# Fitting a helical minibinder to phage repressor protein C

The site on phage repressor protein C posed a problem of mixed chemistry. Its strands and loops set hydrophobic side chains beside carboxylates and backbone polar groups, so a binder had to cover the former without depriving the latter of hydrogen-bond partners.

Target sequence: MSLKTRIFEARKKAHLTQNKLASLVHVTKAAVSAWEHGTSPHRDKLEAIAKATNVSLEWLLLGDKNAGEYDSRQISDRPAIKLIPVYGQAVAGINGEFSFDGKKLFEVPCPPCLLNVENAYGVEVAGDTMSPRYEDGEIVYIDTVRRIKKDDYVVAKIMMREEDSFPTVFIKRFIRHNEQELVLAQLNPAKELVFPHQHVLSVHYIALAGEGL

Starting minibinder, 73 residues: MSDEEFERMAEEILDNPERADELIDRYVALLRDNREDLTRFATIFAMIVFLDGTPEDRRIFRRFSRRVREAQR

Modelled complex:
């Protein structure tokens, strides 16, 4: 594996564009492109590349074939980036709801506050029913283990009808949930939504929205 | 298509904000018949934006995400 290939691999593993790597090491995008096509960086740039991509300078310079003289385990010391799925649908119902078929739209990096939540996920907001709290196209991030209290914002999964193949997802404010019913509030237009308890599959806490990333 | 190609496509969109909607429409149309490629492209774009994105990058990504959502109907 050549130096140009190791630079490319290090950038890819760090999830950096050529433009972002260039910014971090104070060069042009064109310079990064040239490095990945065989132009050798100066040593100070090699050190900056190693730092920005969280690989050892020794690995960058010498590669895996020569790593036997150095402890290459430092290359793997950086935390793995945890990805979580984001769900949603292009068409939301009149109350901002969508059918949850388990197909992700894309994945995003897990926010730090959710790294210890095994089944954390995101939901993309569709429409304006929770404006101004959540705007269309924002991602809300779900903590599946935190207890729900009145006035928390939540994702609820509801089996609207027995014959449905998939539950319906609602992004709303939590009012109450007892043995008879779940009551949620919509912000826009302001109203309450009521669901029989027997139809409720889950109610999960929203820890943050995408504007906070 | 390869991850490198998707990365270049995302970079082109972010580097050309004046043409972002045009480029988004072109690339979503190119990929709309391959759900796996469209989802992979969207994932790579999301990672770039969420790791190092400016507020403008995040606004562009939201417009892109809406077009992906529409294309997956």
């Amino acid at each position: 594996m050549s130096l140009k290939t190791r630079i490319f691999e290090a950038r890819k593993k760090a999830h950096l564009t050529q433009n972002k790597l260039a910014s971090l090491v104070h060069v042009t995008k064109a310079a990064v492109s040239a490095w990945e096509h065989g132009t050798s960086p100066h040593r100070d740039k090699l050190e900056a590349i190693a730092k920005a991509t969280n690989v050892s300078l020794e690995w960058l310079l010498l590669g895996d074939k020569n790593a036997g003289e150095y402890d290459s385990r430092q290359i793997s010391d950086r935390p793995a980036i945890k990805l979580i799925p984001v769900y949603g649908q292009a068409v939301a119902g009149i109350n901002g709801e969508f059918s949850f078929d388990g197909k992700k739209l894309f994945e995003v990096p897990c926010p730090p506050c959710l790294l210890n939540v095994e089944n954390a996920y995101g939901v993309e907001v569709a429409g304006d029913t929770m404006s101004p709290r959540y705007e269309d196209g924002e991602i809300v991030y779900i903590d599946t283990v935190r207890r729900i209290k009145k006035d928390d914002y939540v994702v609820a999964k509801i089996m609207m009808r027995e014959e449905d193949s998939f539950p319906t997802v609602f992004i709303k404010r939590f009012i109450r949930h007892n043995e008879q019913e779940l009551v949620l509030a919509q912000l826009n237009p302001a109203k309450e939504l009521v669901f029989p308890h027997q139809h409720v599959l889950s109610v999960h806490y929203i820890a943050l929205a995408g504007e906070g990333l | 298509m390869s991850d490198e190609e998707f990365e270049r496509m995302a970079e082109e969109i972010l580097d050309n904000p004046e043409r972002a909607d045009e480029l988004i429409d072109r690339y979503v149309a190119l990929l709309r018949d391959n759900r796996e490629d469209l989802t992979r492209f969207a994932t790579i774009f999301a990672m770039i934006v969420f790791l190092d994105g400016t507020p403008e990058d995040r606004r562009i990504f939201r417009r892109f995400s809406r077009r992906v959502r529409e294309a997956q109907r």

All structures and binding effects were computed rather than measured, and may be mistaken. Each round altered the best binder so far, called the reference.

## Round 1: Val15, Gln48, Ile62 and Gln73

Once valine replaced Asp15, isoleucine replaced Arg62, and glutamines replaced Ile48 and Arg73, the binder was predicted to grip far more loosely than the starting reference. It could no longer be placed reliably. Asp15 and Arg62 had formed salt bridges with target Lys29 and Glu211, respectively, Arg73 had rested against target Ala90 and Val91, and Ile48 had lacked a steady partner. Lost charge pairing was a plausible cause, but no substitution was isolated.

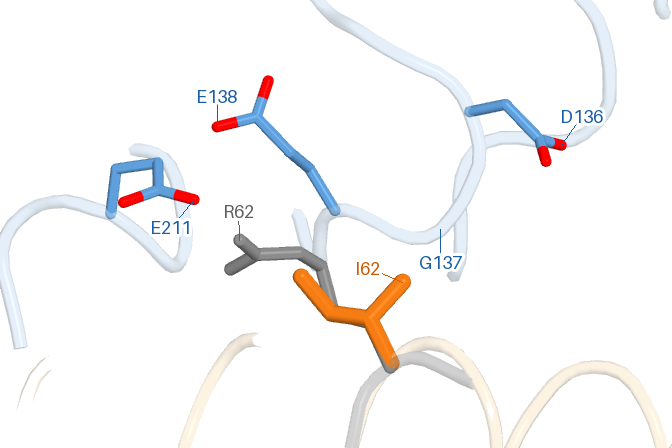
Isoleucine in place of Arg62, overlaid on the reference pose near target Asp136, Gly137, Glu138 and Glu211, with the old side chain gray, the new orange and target residues blue. Only one of the repeated predictions is pictured each time, with dashes for its possible hydrogen bonds; some don't hold up in repeat predictions, and the text doesn't count them.

## Round 2: Asparagine in place of Asp3

As long as it carried asparagine in place of Asp3, the binder was expected to underperform the reference by a wide margin. No dependable complex emerged. Asp3, in the first helix, had made no lasting target contact, so the contacts offered no explanation.

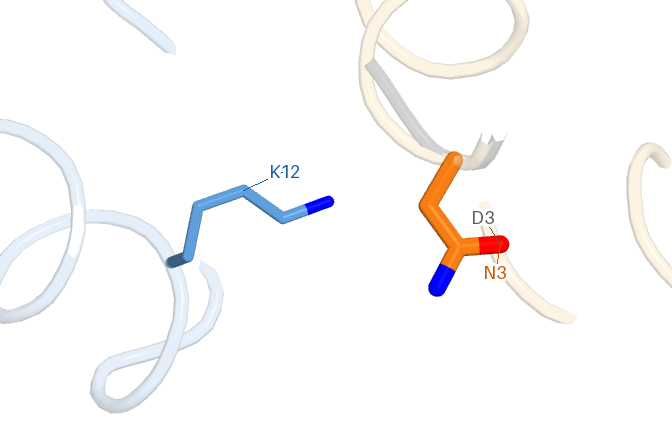
Asparagine in place of Asp3, overlaid on the reference pose near target Lys12.

## Round 3: Glycine in place of Ala42

The binder with glycine in place of Ala42 was predicted to bind far more avidly, and became the reference. Alanine, in the third helix, had pressed against target Phe106, whereas glycine only grazed Phe106 and Glu107. The binder shifted: Ala46 met target Val108, Arg62 hydrogen-bonded to the backbone of target Asp136, and the Arg66 backbone bonded to target Glu124, although Arg69 left target Ala90. Glycine usually costs helix stability, but removing the methyl group may have allowed closer seating.

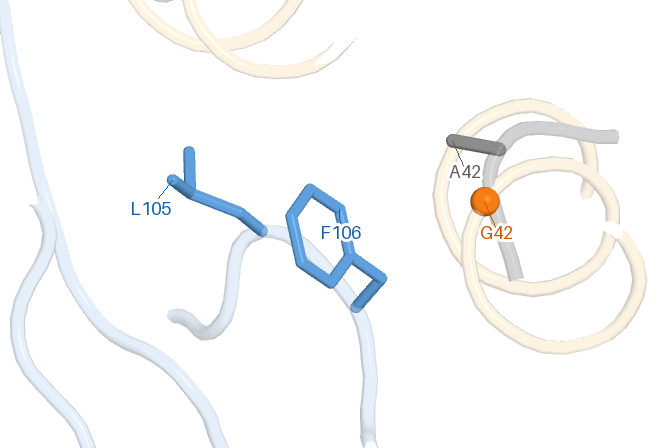
Glycine in place of Ala42, beside target Leu105 and Phe106.

## Round 4: Isoleucine in place of Met47

The binder bearing isoleucine in place of Met47 was modelled as sticking about as well as the reference, which was retained. Both side chains lay against target Leu83, suggesting that either hydrophobic shape served. Added contacts, from isoleucine to target His15 and from Leu51 to target Ile81, brought no evident benefit.

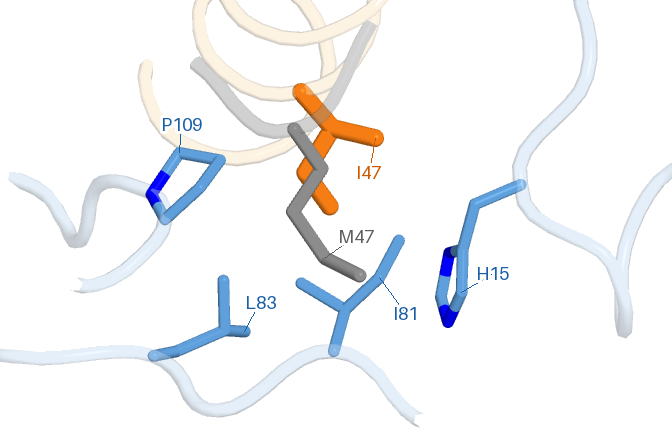
Isoleucine in place of Met47, with target His15, Ile81, Leu83 and Pro109.

## Round 5: Methionine in place of Ala46

For methionine in place of Ala46, computed binding was far lower. Alanine had fitted against target Val108, and the variant found no well-defined placement. The space probably could not accommodate a longer side chain, however hydrophobic.

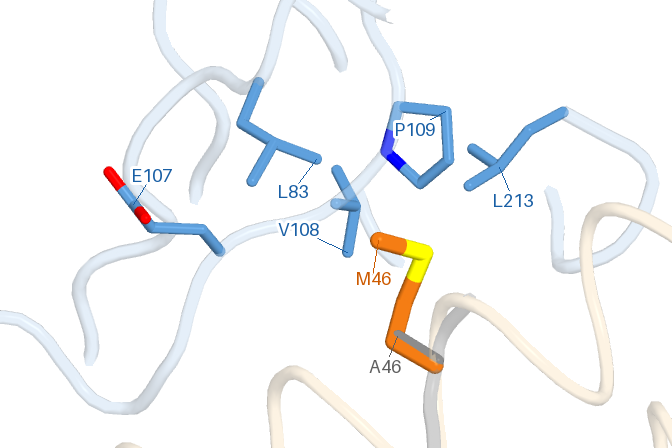
Methionine in place of Ala46, overlaid on the reference pose near target Leu83, Val108 and Pro109.

## Round 6: Arginine in place of Phe61

Once arginine replaced Phe61, the predicted grip was far looser. This fourth-helix ring had leaned on target Phe106. Arginine instead formed salt bridges with target Glu124 and Glu211 and bonded to the Gly137 backbone, while binder Thr39, Ala46 and Arg62 each lost an interaction. The new ion pairs apparently could not repay the lost packing and the cost of desolvating charges.

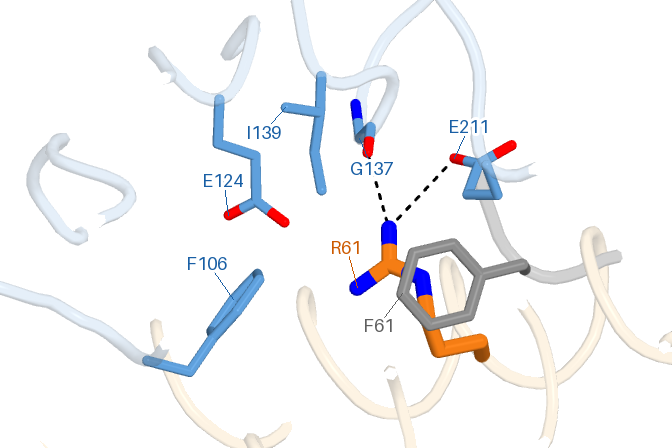
Arginine in place of Phe61, with target Phe106, Glu124, Gly137 and Glu211.

## Round 7: Tyrosine in place of Arg69

As long as tyrosine stood in place of Arg69, the binder was expected to fall far short of the reference. Arginine had paired with target Glu124 and Asp136 and bonded to the Val125 backbone. In a shifted pose, tyrosine hydrogen-bonded to target Gln89 and the Ala90 backbone, while binder Thr39 and Arg66 lost contacts. A neutral phenol seemed a poor substitute for a cation between carboxylates.

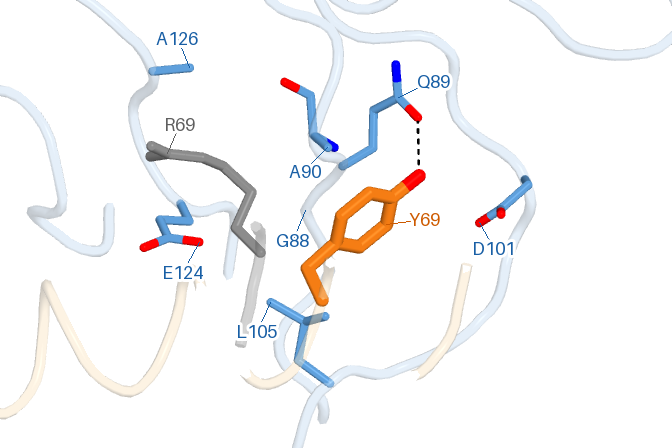
Tyrosine in place of Arg69, with target Gln89, Ala90, Leu105 and Glu124.

## Round 8: Methionine in place of Arg35

The binder with methionine in place of Arg35 was predicted to bind less avidly. Arginine had lain against target Lys103, whereas methionine found no regular partner. Hydrogen bonds from Thr39 and Arg62 to the target backbone also disappeared, suggesting that Arg35 helped position the binder.

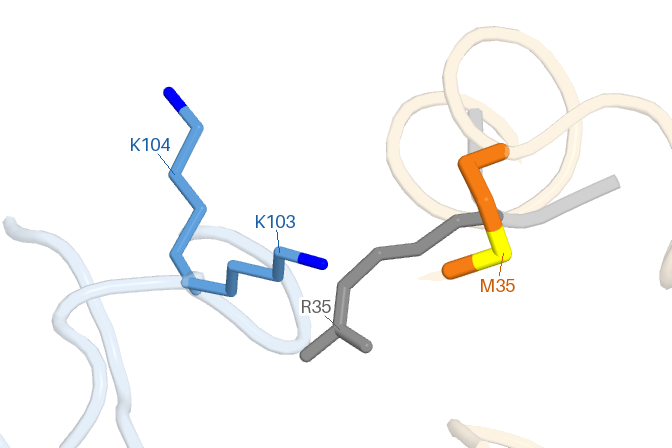
Methionine in place of Arg35, near target Lys103 and Lys104.

## Round 9: Alanine in place of Leu51

The binder bearing alanine in place of Leu51 stuck far worse in the prediction, and its placement became uncertain. Leucine had only brushed target Arg78 and Ile81, contacts too light to explain the loss readily. Its bulk may also have supported the binder's own fold.

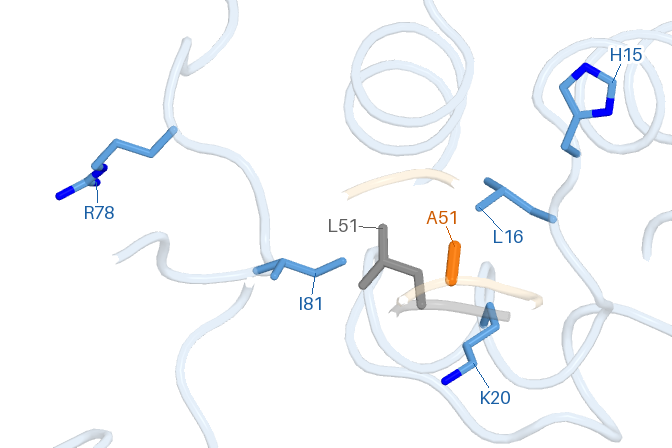
Alanine in place of Leu51, with target residues including Arg78 and Ile81.

## Round 10: Val39, Ala42, Arg47 and Pro65

For valine, alanine, arginine and proline in place of Thr39, Gly42, Met47 and Ser65, respectively, computed binding was far lower. Valine lost threonine's hydrogen bond to the backbone of target Leu105, and proline lost serine's to target Glu124. Arg47 still touched target Leu83. Ala42 again met target Phe106 while Ala46 left target Val108, and new contacts elsewhere did not compensate. Missing hydroxyls, the restored methyl and helix strain from proline were all suspects, but could not be separated.

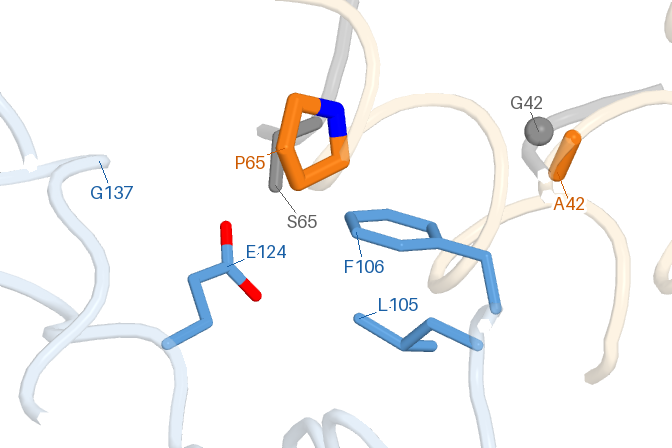
Proline in place of Ser65 and alanine in place of Gly42, with target Leu105, Phe106, Glu124 and Gly137.

## Round 11: Asparagine in place of Glu11

Once asparagine replaced Glu11, the binder was predicted to grip about as tightly as the reference, which stayed. A contact with target Thr17 vanished and seemed dispensable, while Leu51 settled against target Ile81.

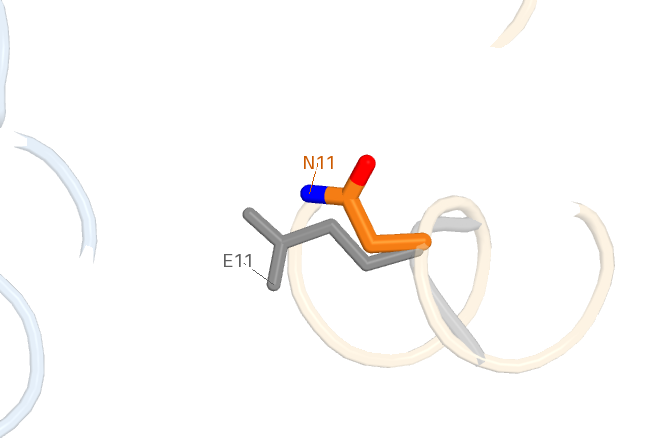
Asparagine in place of Glu11, with the old binder overlaid on the new pose and no target residue close enough to draw.

## Round 12: Leu6, Gly33, Ser39 and Ile47

As long as leucine, glycine, serine and isoleucine replaced Phe6, Asp33, Thr39 and Met47, respectively, the binder was expected to outbind the reference, and all four were carried forward. Positions 6 and 33 had no steady target contact before or after. Serine kept the bond to the backbone of target Leu105 but gave up packing against Lys104, and Ile47 stayed on target Leu83. Binder Arg58 and Phe61 newly engaged target Glu211, while Arg62 traded its bond to the backbone of target Asp136 for packing against Glu138. Ile47 alone had been neutral, and no single substitution could be credited.

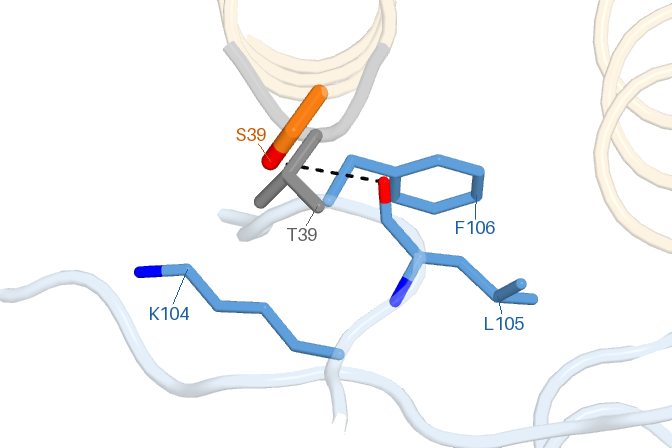
Serine in place of Thr39, beside target Lys104, Leu105 and Phe106.

## Round 13: Alanine in place of Glu4

The binder with alanine in place of Glu4 was predicted to bind far less avidly, with no trustworthy bound arrangement. Glutamate had merely skimmed target His37, which hardly accounted for so large an effect.

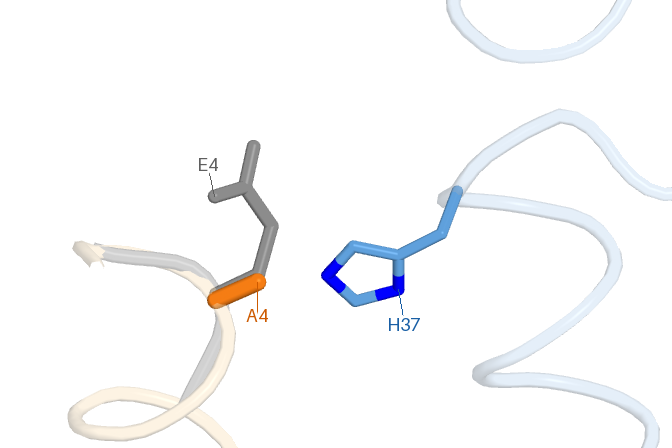
Alanine in place of Glu4, overlaid on the reference pose near target His37.

## Round 14: Leucine in place of Asp37

The binder bearing leucine in place of Asp37 was modelled as sticking better, and became the reference. Neither residue consistently touched the target. Leucine's greater helix propensity may have steadied the third helix.

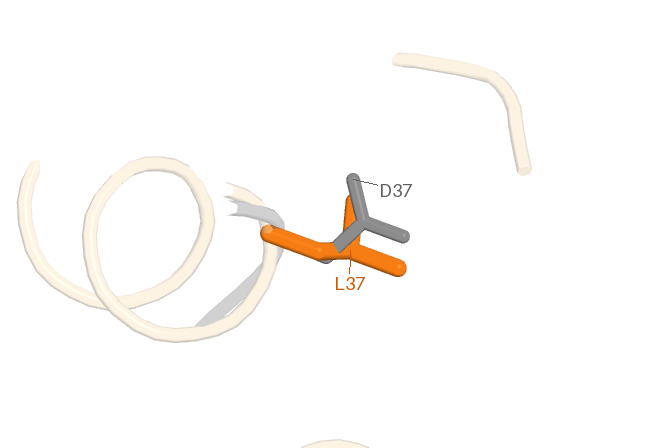
Leucine in place of Asp37, with the old binder overlaid on the new pose and no target residue close enough to draw.

## Round 15: Phenylalanine in place of Ser39

For phenylalanine in place of Ser39, computed binding was far lower, and no convincing complex formed. Serine, like threonine before it, had bonded to the backbone of target Leu105. Phenylalanine lacked their hydroxyl and probably crowded the strand.

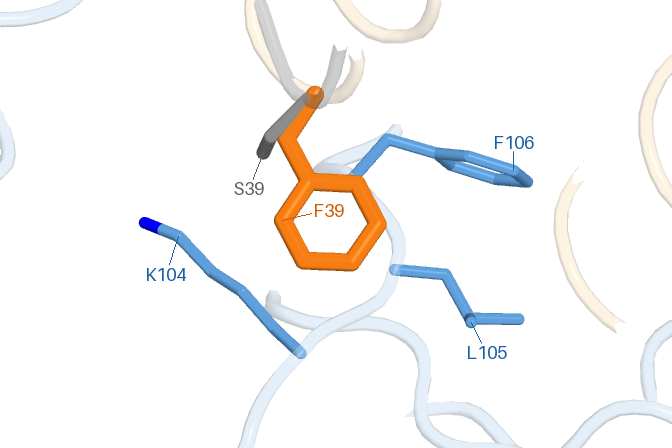
Phenylalanine in place of Ser39, overlaid on the reference pose near target Lys104, Leu105 and Phe106.

## The resulting design and the site's preferences

The best design came from round 14. Carrying Leu6, Gly33, Leu37, Ser39, Gly42 and Ile47, it was predicted to bind far better than the start, through a confidently modelled interface.

Final sequence: MSDEELERMAEEILDNPERADELIDRYVALLRGNRELLSRFGTIFAIIVFLDGTPEDRRIFRRFSRRVREAQR

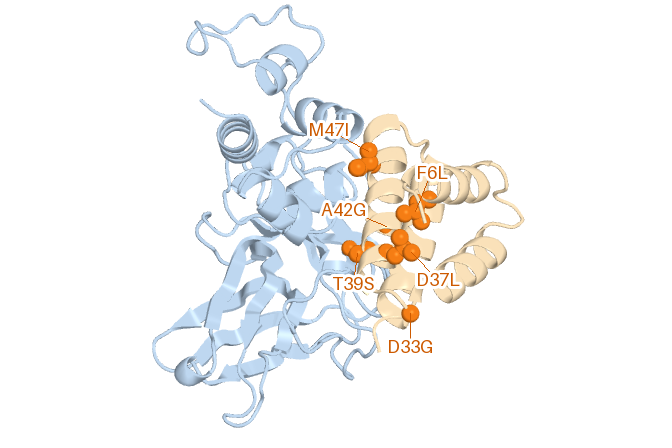
The final complex, with the target pale blue, the binder pale orange and side chains differing from the start as orange spheres.

The predictions favored small residues where the binder's third helix met the target's Leu105 to Val108: a hydroxyl side chain at 39, glycine at 42 and alanine at 46. Thr43, never varied, bonded to the backbone of target Glu107. Larger hydrophobic residues lay further along: methionine or isoleucine at 47, the untested Phe50, and leucine at 51. In the fourth helix, the predictions favored aromatic Phe61 against target Phe106 and cationic Arg69 between target Glu124 and Asp136, with binder Arg62, Ser65 and Arg66 also meeting the acidic patch.

They disfavored bulk at binder positions 39 and 46, charge in place of the ring at 61, a shortened side chain at 51, and the neutral replacements tried for Arg35 and Arg69. They also favored keeping Asp3 and Glu4, although neither held the target steadily.